The surface that this nanobody covers combines a short stretch of β-strand with a neighbouring helical face, where hydrophobic side chains lie among lysines and an arginine. It belongs to a type II toxin-antitoxin mRNA interferase toxin of the RelE/StbE family from Turicimonas muris.

Target sequence: MKEFVASSRLKKDIKLAKKRHKDLTLFKEIVRLLMSEQPLPASVKDHLLIGNWAGYRELHLEPDFLFIYENRPEQIYGIRLGSHSDLF

Starting nanobody: DVQLVESGGGLVQPGGSLRLSCAASGFTDDIWNMSWFRQAPGKEREFIGAIFLLLDITYYADSEKGRFTISRDNSKNTLYLQMNSLRPEDTAVYYCAAPEFTFTRNADDYDYWGQGTLVTVSS

Residues are numbered sequentially along each chain, not by an antibody scheme. The binder's CDR3 follows the target strand from Glu3 to Ala6 and reaches Lys11, Ile14 and Lys15. CDR1 meets target Phe4, Lys18, Phe27 and Val31, while CDR2 covers Lys28, Arg32 and Met35. All structures and binding changes here are computed predictions, not measurements.

## Variant 1: W32Y and D111Y

Would W32Y with D111Y be a predicted gain or loss for binding?

Prediction: A loss. In CDR1, Trp32 rests against target Phe4, Phe27 and Val31, whereas Tyr32, in an altered pose, lies against Lys11 and Lys15 and hydrogen-bonds to the latter. In CDR3, Tyr111 gives up the aspartate's salt bridge to target Lys11 and finds no lasting partner. Either mutation could be responsible.

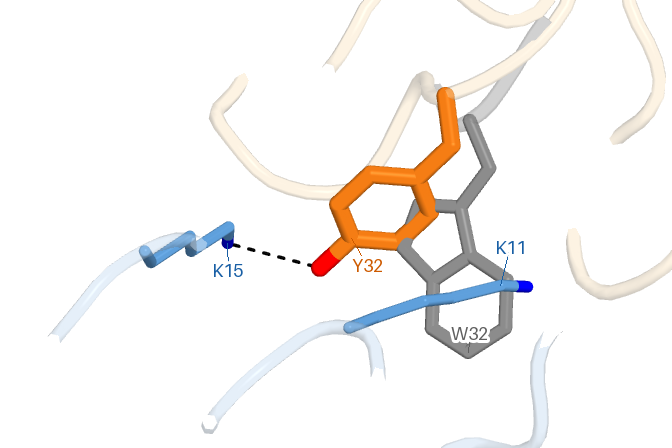
W32Y near target Lys11 and Lys15, with the old binder laid onto the new pose; old side chains are gray, new ones orange and target residues blue. Here and below, any dashes link polar atoms that lie close in one sampled model; some don't hold up in repeat predictions, and the text doesn't count them.

## Variant 2: T102L and T104R

Would swapping the running best for the T102L, T104R variant improve our binder?

Prediction: No, a large setback. In CDR3, Thr102 touches target Val5 and hydrogen-bonds to the Ala6 backbone, while Thr104 hydrogen-bonds to Glu3. With both replaced, the binder cannot be placed reliably, perhaps because larger side chains fit poorly along the strand.

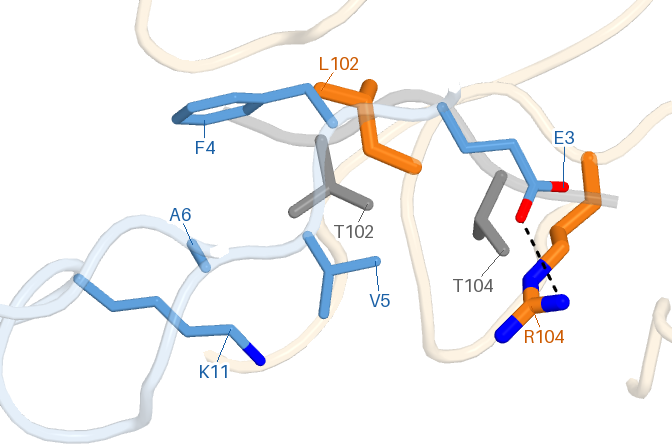
T102L and T104R with target Glu3, Phe4, Val5, Ala6 and Lys11.

## Variant 3: T104H

Is the T104H variant expected to be a stronger binder?

Prediction: No, much weaker. Replacing just the threonine that bonds to target Glu3 leaves no dependable pose. This suggests that a small hydroxyl side chain suits the site better than a ring.

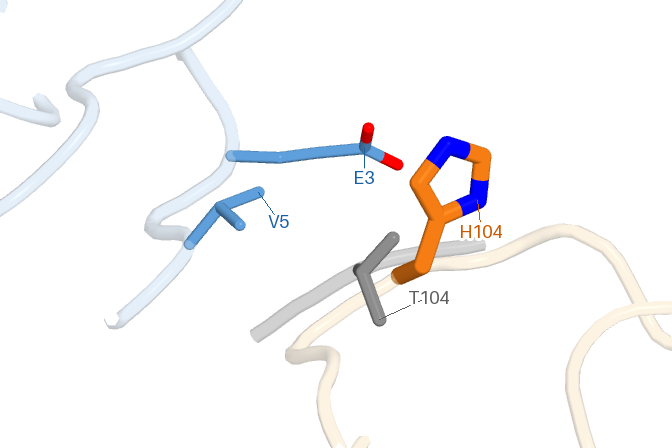
T104H beside target Glu3 and Val5.

## Variant 4: F103V and T104H

Is F103V with T104H predicted to improve on the running best?

Prediction: No, a long step backward. In CDR3, Phe103 pairs its backbone with target Phe4 and leans on Met35, but Val103 holds no stable contact here. His104 does bond to target Glu3 and touch Val5, while binder Leu54 leaves Lys28. Accommodating histidine may displace its neighbours.

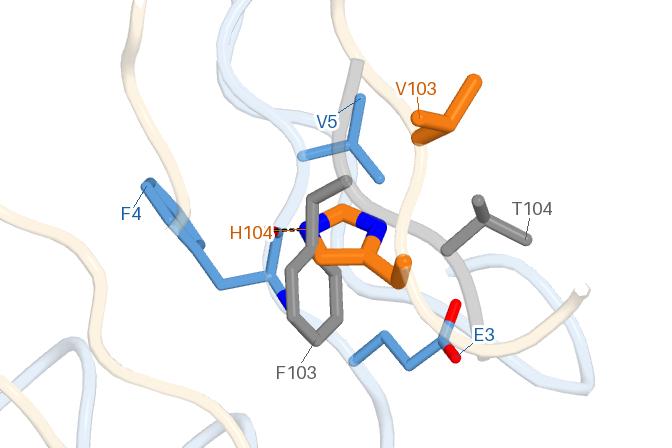
F103V and T104H near target Glu3, Phe4 and Val5, with the old binder laid onto the new pose.

## Variant 5: F103H and T104K

Do F103H and T104K push the modelled affinity up or down?

Prediction: Sharply down. The binder docks differently, with His103 against target Glu3 and Val5 instead of Phe4 and Met35. Lys104 makes a backbone hydrogen bond with Glu3, but no salt bridge despite their opposite charges.

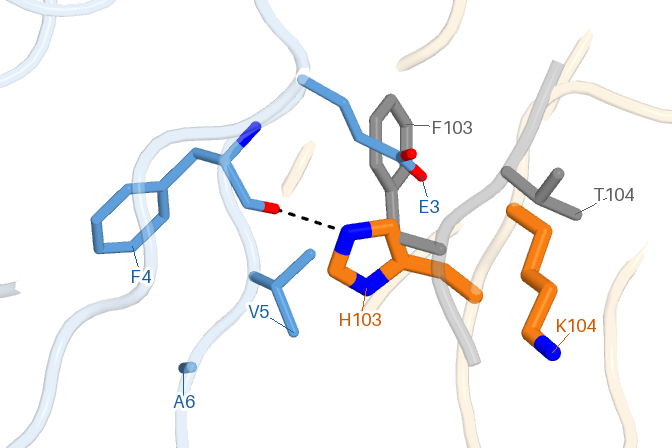
F103H and T104K along target Glu3 to Ala6, with the old binder laid onto the new pose.

## Variant 6: D30W

Is the D30W version expected to bind better than the running best?

Prediction: No, it is a poorer binder. In CDR1, Asp30 forms a salt bridge with target Lys18, whereas Trp30 lies against Lys15 and Lys18. Binder Trp32 also gains contact with Lys28, yet the extra packing apparently cannot replace the charge pair.

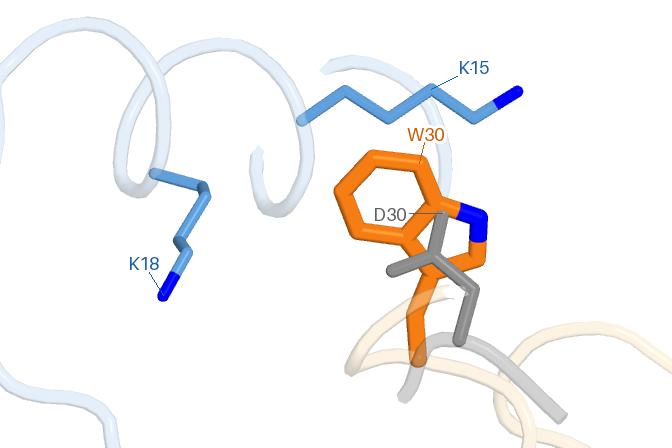
D30W beside target Lys15 and Lys18.

## Variant 7: Y59H

Would Y59H be a gain or a loss for predicted binding?

Prediction: Neither one. At this CDR2 position, neither tyrosine nor histidine touches the target consistently, which probably explains the indifference. The starting design remains the running best.

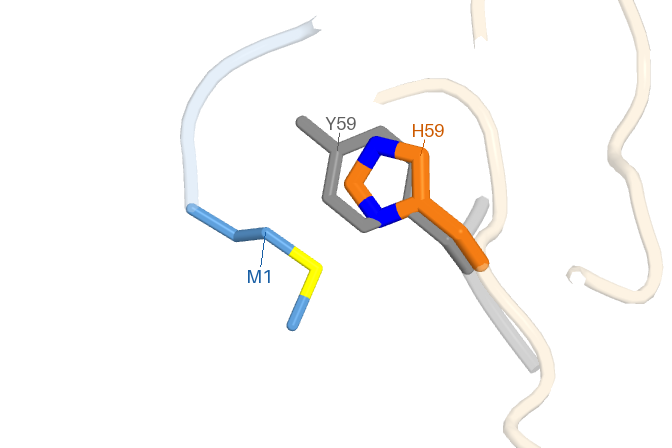
Y59H with target Met1.

## Variant 8: F52S

Would trading the running best for the F52S variant improve our binder?

Prediction: Yes, an improvement. In CDR2, Phe52 rests on target Met35, while Ser52 has no persistent contact, so the contacts do not explain the gain. Removing the ring might let nearby loops settle more comfortably. F52S is carried forward.

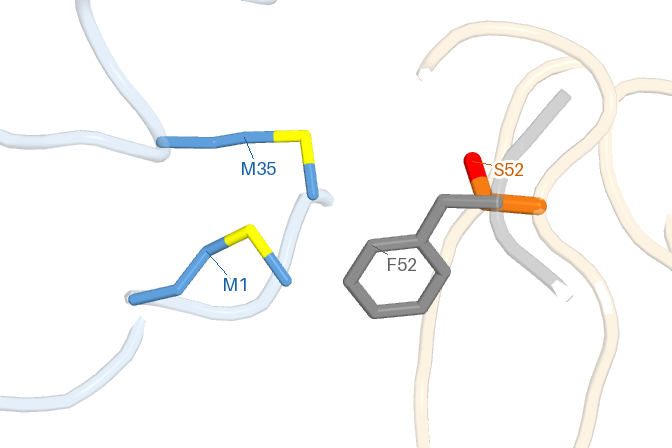
F52S with target Met1 and Met35.

## Variant 9: F101W

Does adding F101W give a stronger predicted binder?

Prediction: No, a weaker one. Both rings at this CDR3 position lie against target Lys11, Ile14 and Lys15. Binder Asp30 gains packing against Lys18, but Glu100 loses its salt bridge to Lys15, suggesting that the larger indole disturbs its surroundings.

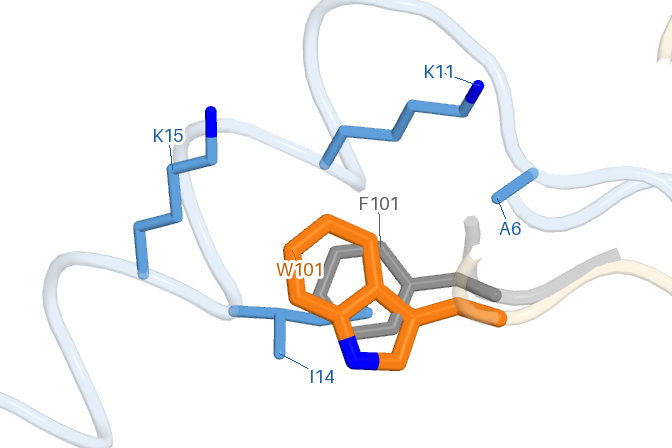
F101W among target Ala6, Lys11, Ile14 and Lys15.

## Variant 10: F103V and T104S

Is the F103V, T104S variant predicted to be an improvement on the running best?

Prediction: Yes, a large improvement. Val103 keeps the backbone bond to target Phe4 and the contact with Met35, and Ser104 keeps the hydrogen bond to Glu3. Binder Asp109 comes close to the like-charged Glu3, which hardly explains a gain.

Smaller side chains may let CDR3 sit more easily along the strand. Val103 fared badly alongside His104 and Phe52, so context appears to matter, and neither mutation earns sole credit. Both join F52S in the running best.

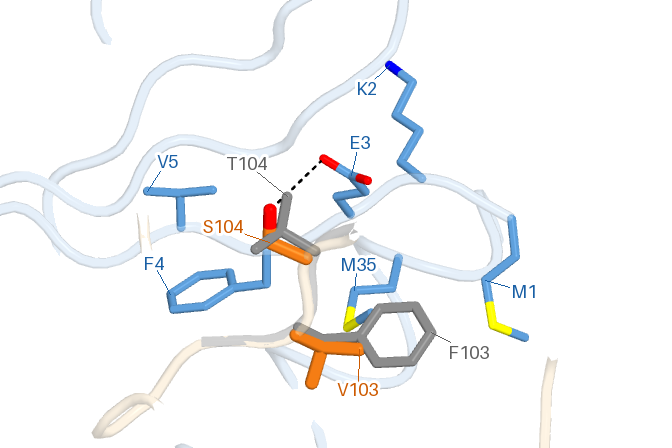
F103V and T104S with target Met1 to Val5 and Met35.

## Variant 11: D30N and L55D

Which way do D30N and L55D move the computed affinity?

Prediction: Down. Asn30 reduces the salt bridge with target Lys18 to a hydrogen bond. In CDR2, Leu55 touches target Met1, Arg32 and Met35, but Asp55 retains only Arg32. Binder Tyr59 picks up Met1, and Ser104 loses its bond to Glu3. Lost charge pairing and lost hydrophobic cover could both contribute.

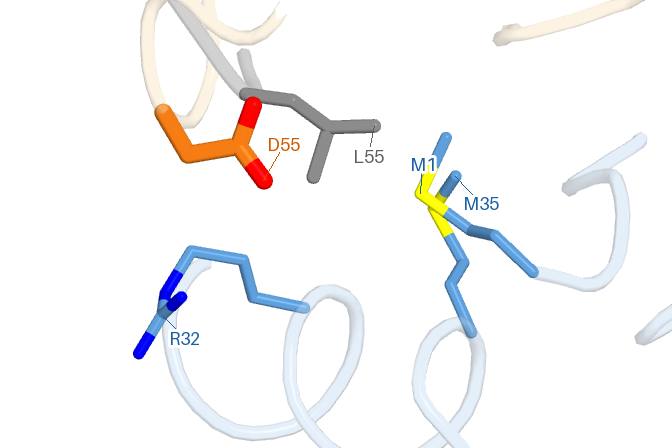
L55D with target Met1, Arg32 and Met35.

## Variant 12: D109L

Should we expect the D109L version to bind better than the running best?

Prediction: No, they are on par. Leucine at this CDR3 position removes the negative charge near target Glu3 and preserves contact with Val5. That repulsion therefore seems to cost little, and Asp109 stays.

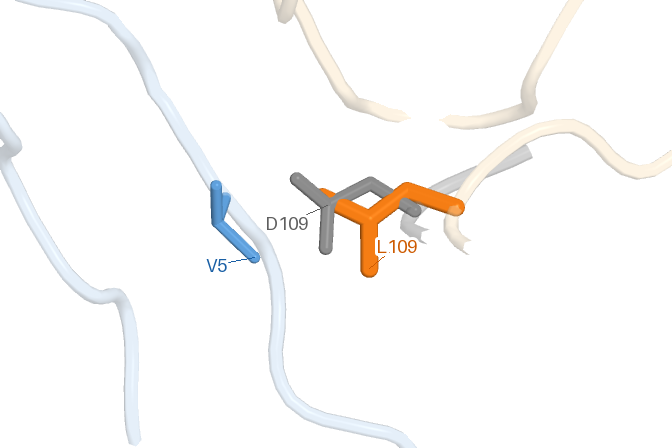
D109L beside target Val5.

## Variant 13: R105K and D109M

Would R105K with D109M be a gain or a loss for modelled binding?

Prediction: A heavy loss. In CDR3, Lys105 keeps the backbone hydrogen bond to target Glu3 and Met109 still touches Val5, so the contacts offer no explanation. Tolerance of Leu109 casts suspicion on losing the arginine, but neither mutation is tested alone.

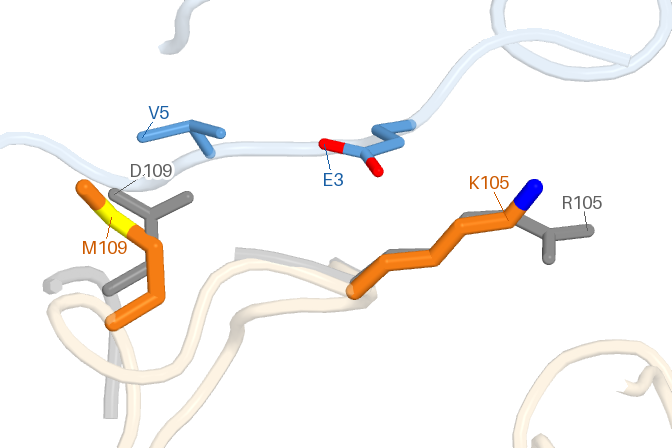
D109M and R105K with target Glu3 and Val5.

## Variant 14: F101S

Would replacing the running best with the F101S variant be an improvement?

Prediction: No, a major setback. Binder Phe101 covers target Lys11, Ile14 and Lys15, and with serine no trustworthy pose emerges. Serine is probably too small and polar to cover the isoleucine and the lysines' hydrocarbon stems.

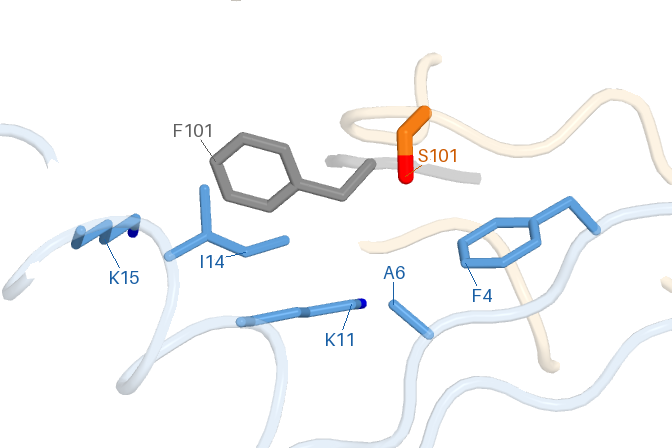
F101S laid onto the earlier pose, with target Phe4, Ala6, Lys11, Ile14 and Lys15.

## Variant 15: W32R

Is the W32R variant predicted to bind more strongly?

Prediction: No, far more weakly. In the running best, Trp32 nestles against target Phe4, Phe27, Lys28 and Val31, while the arginine variant has no reliable placement. A flexible positive side chain is probably a poor match for a hydrophobic patch edged by lysine.

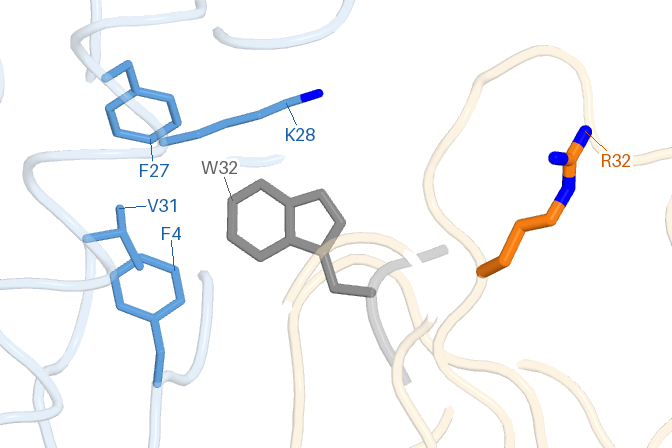
W32R laid onto the earlier pose, with target Phe4, Phe27, Lys28 and Val31.

## Variant 16: P99A and D109L

Is P99A with D109L predicted to surpass the running best?

Prediction: No, they are roughly equal. Neither Pro99 nor Ala99 in CDR3 keeps hold of the target. Leu109 again touches target Val5 and removes the like charge near Glu3, while binder Thr102 loses its Val5 contact. Neither mutation is kept.

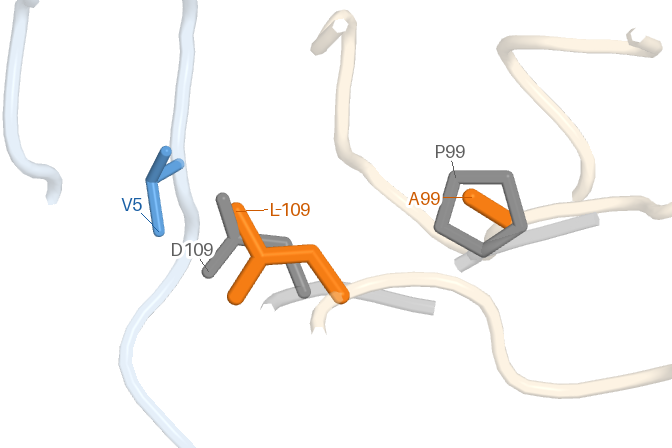
D109L and P99A with target Val5.

## What this target asks of a binder

The best design overall is variant 10, which carries F52S, F103V and T104S. It ranks far above the start, and its interface is predicted with confidence.

Final sequence: DVQLVESGGGLVQPGGSLRLSCAASGFTDDIWNMSWFRQAPGKEREFIGAISLLLDITYYADSEKGRFTISRDNSKNTLYLQMNSLRPEDTAVYYCAAPEFTVSRNADDYDYWGQGTLVTVSS

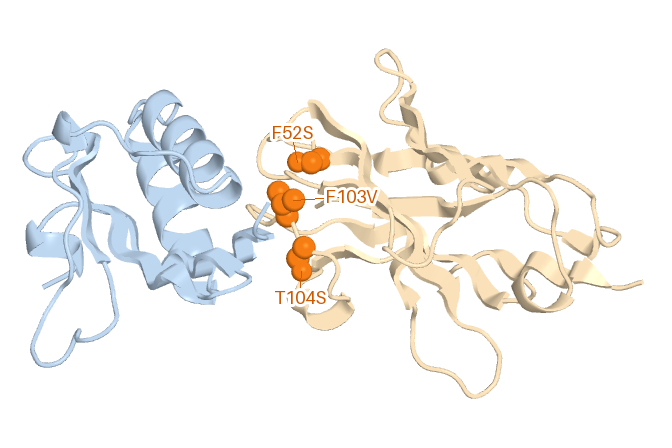
The final complex, with the target pale blue, the binder pale orange and the side chains of F52S, F103V and T104S as orange spheres.

The predictions favor two aromatic anchors on the binder: Trp32 on the target patch around Phe4, Phe27 and Val31, and Phe101 across Lys11, Ile14 and Lys15. Arginine at 32 and serine at 101 are very costly, and even tryptophan at 101 does worse.

Along the target strand, they favor compact side chains. Binder Thr102 bonds to Ala6, Val103 pairs with Phe4 and Ser104 bonds to Glu3. Every variant with histidine, lysine or arginine at 104 falls far behind, and Arg105 is prudent to keep.

Around this core, the favored design offers acidic partners to the target's lysines: Asp29 and Asp30 for Lys18, Glu100 for Lys15 and Asp111 for Lys11. It also keeps hydrophobic Leu54 and Leu55 near target Arg32, with a small serine at 52. His59, Ala99 and Leu109 make little difference. Overall, the predictions favor preserving the anchors and charge pairs while avoiding added bulk where CDR3 pairs with the strand.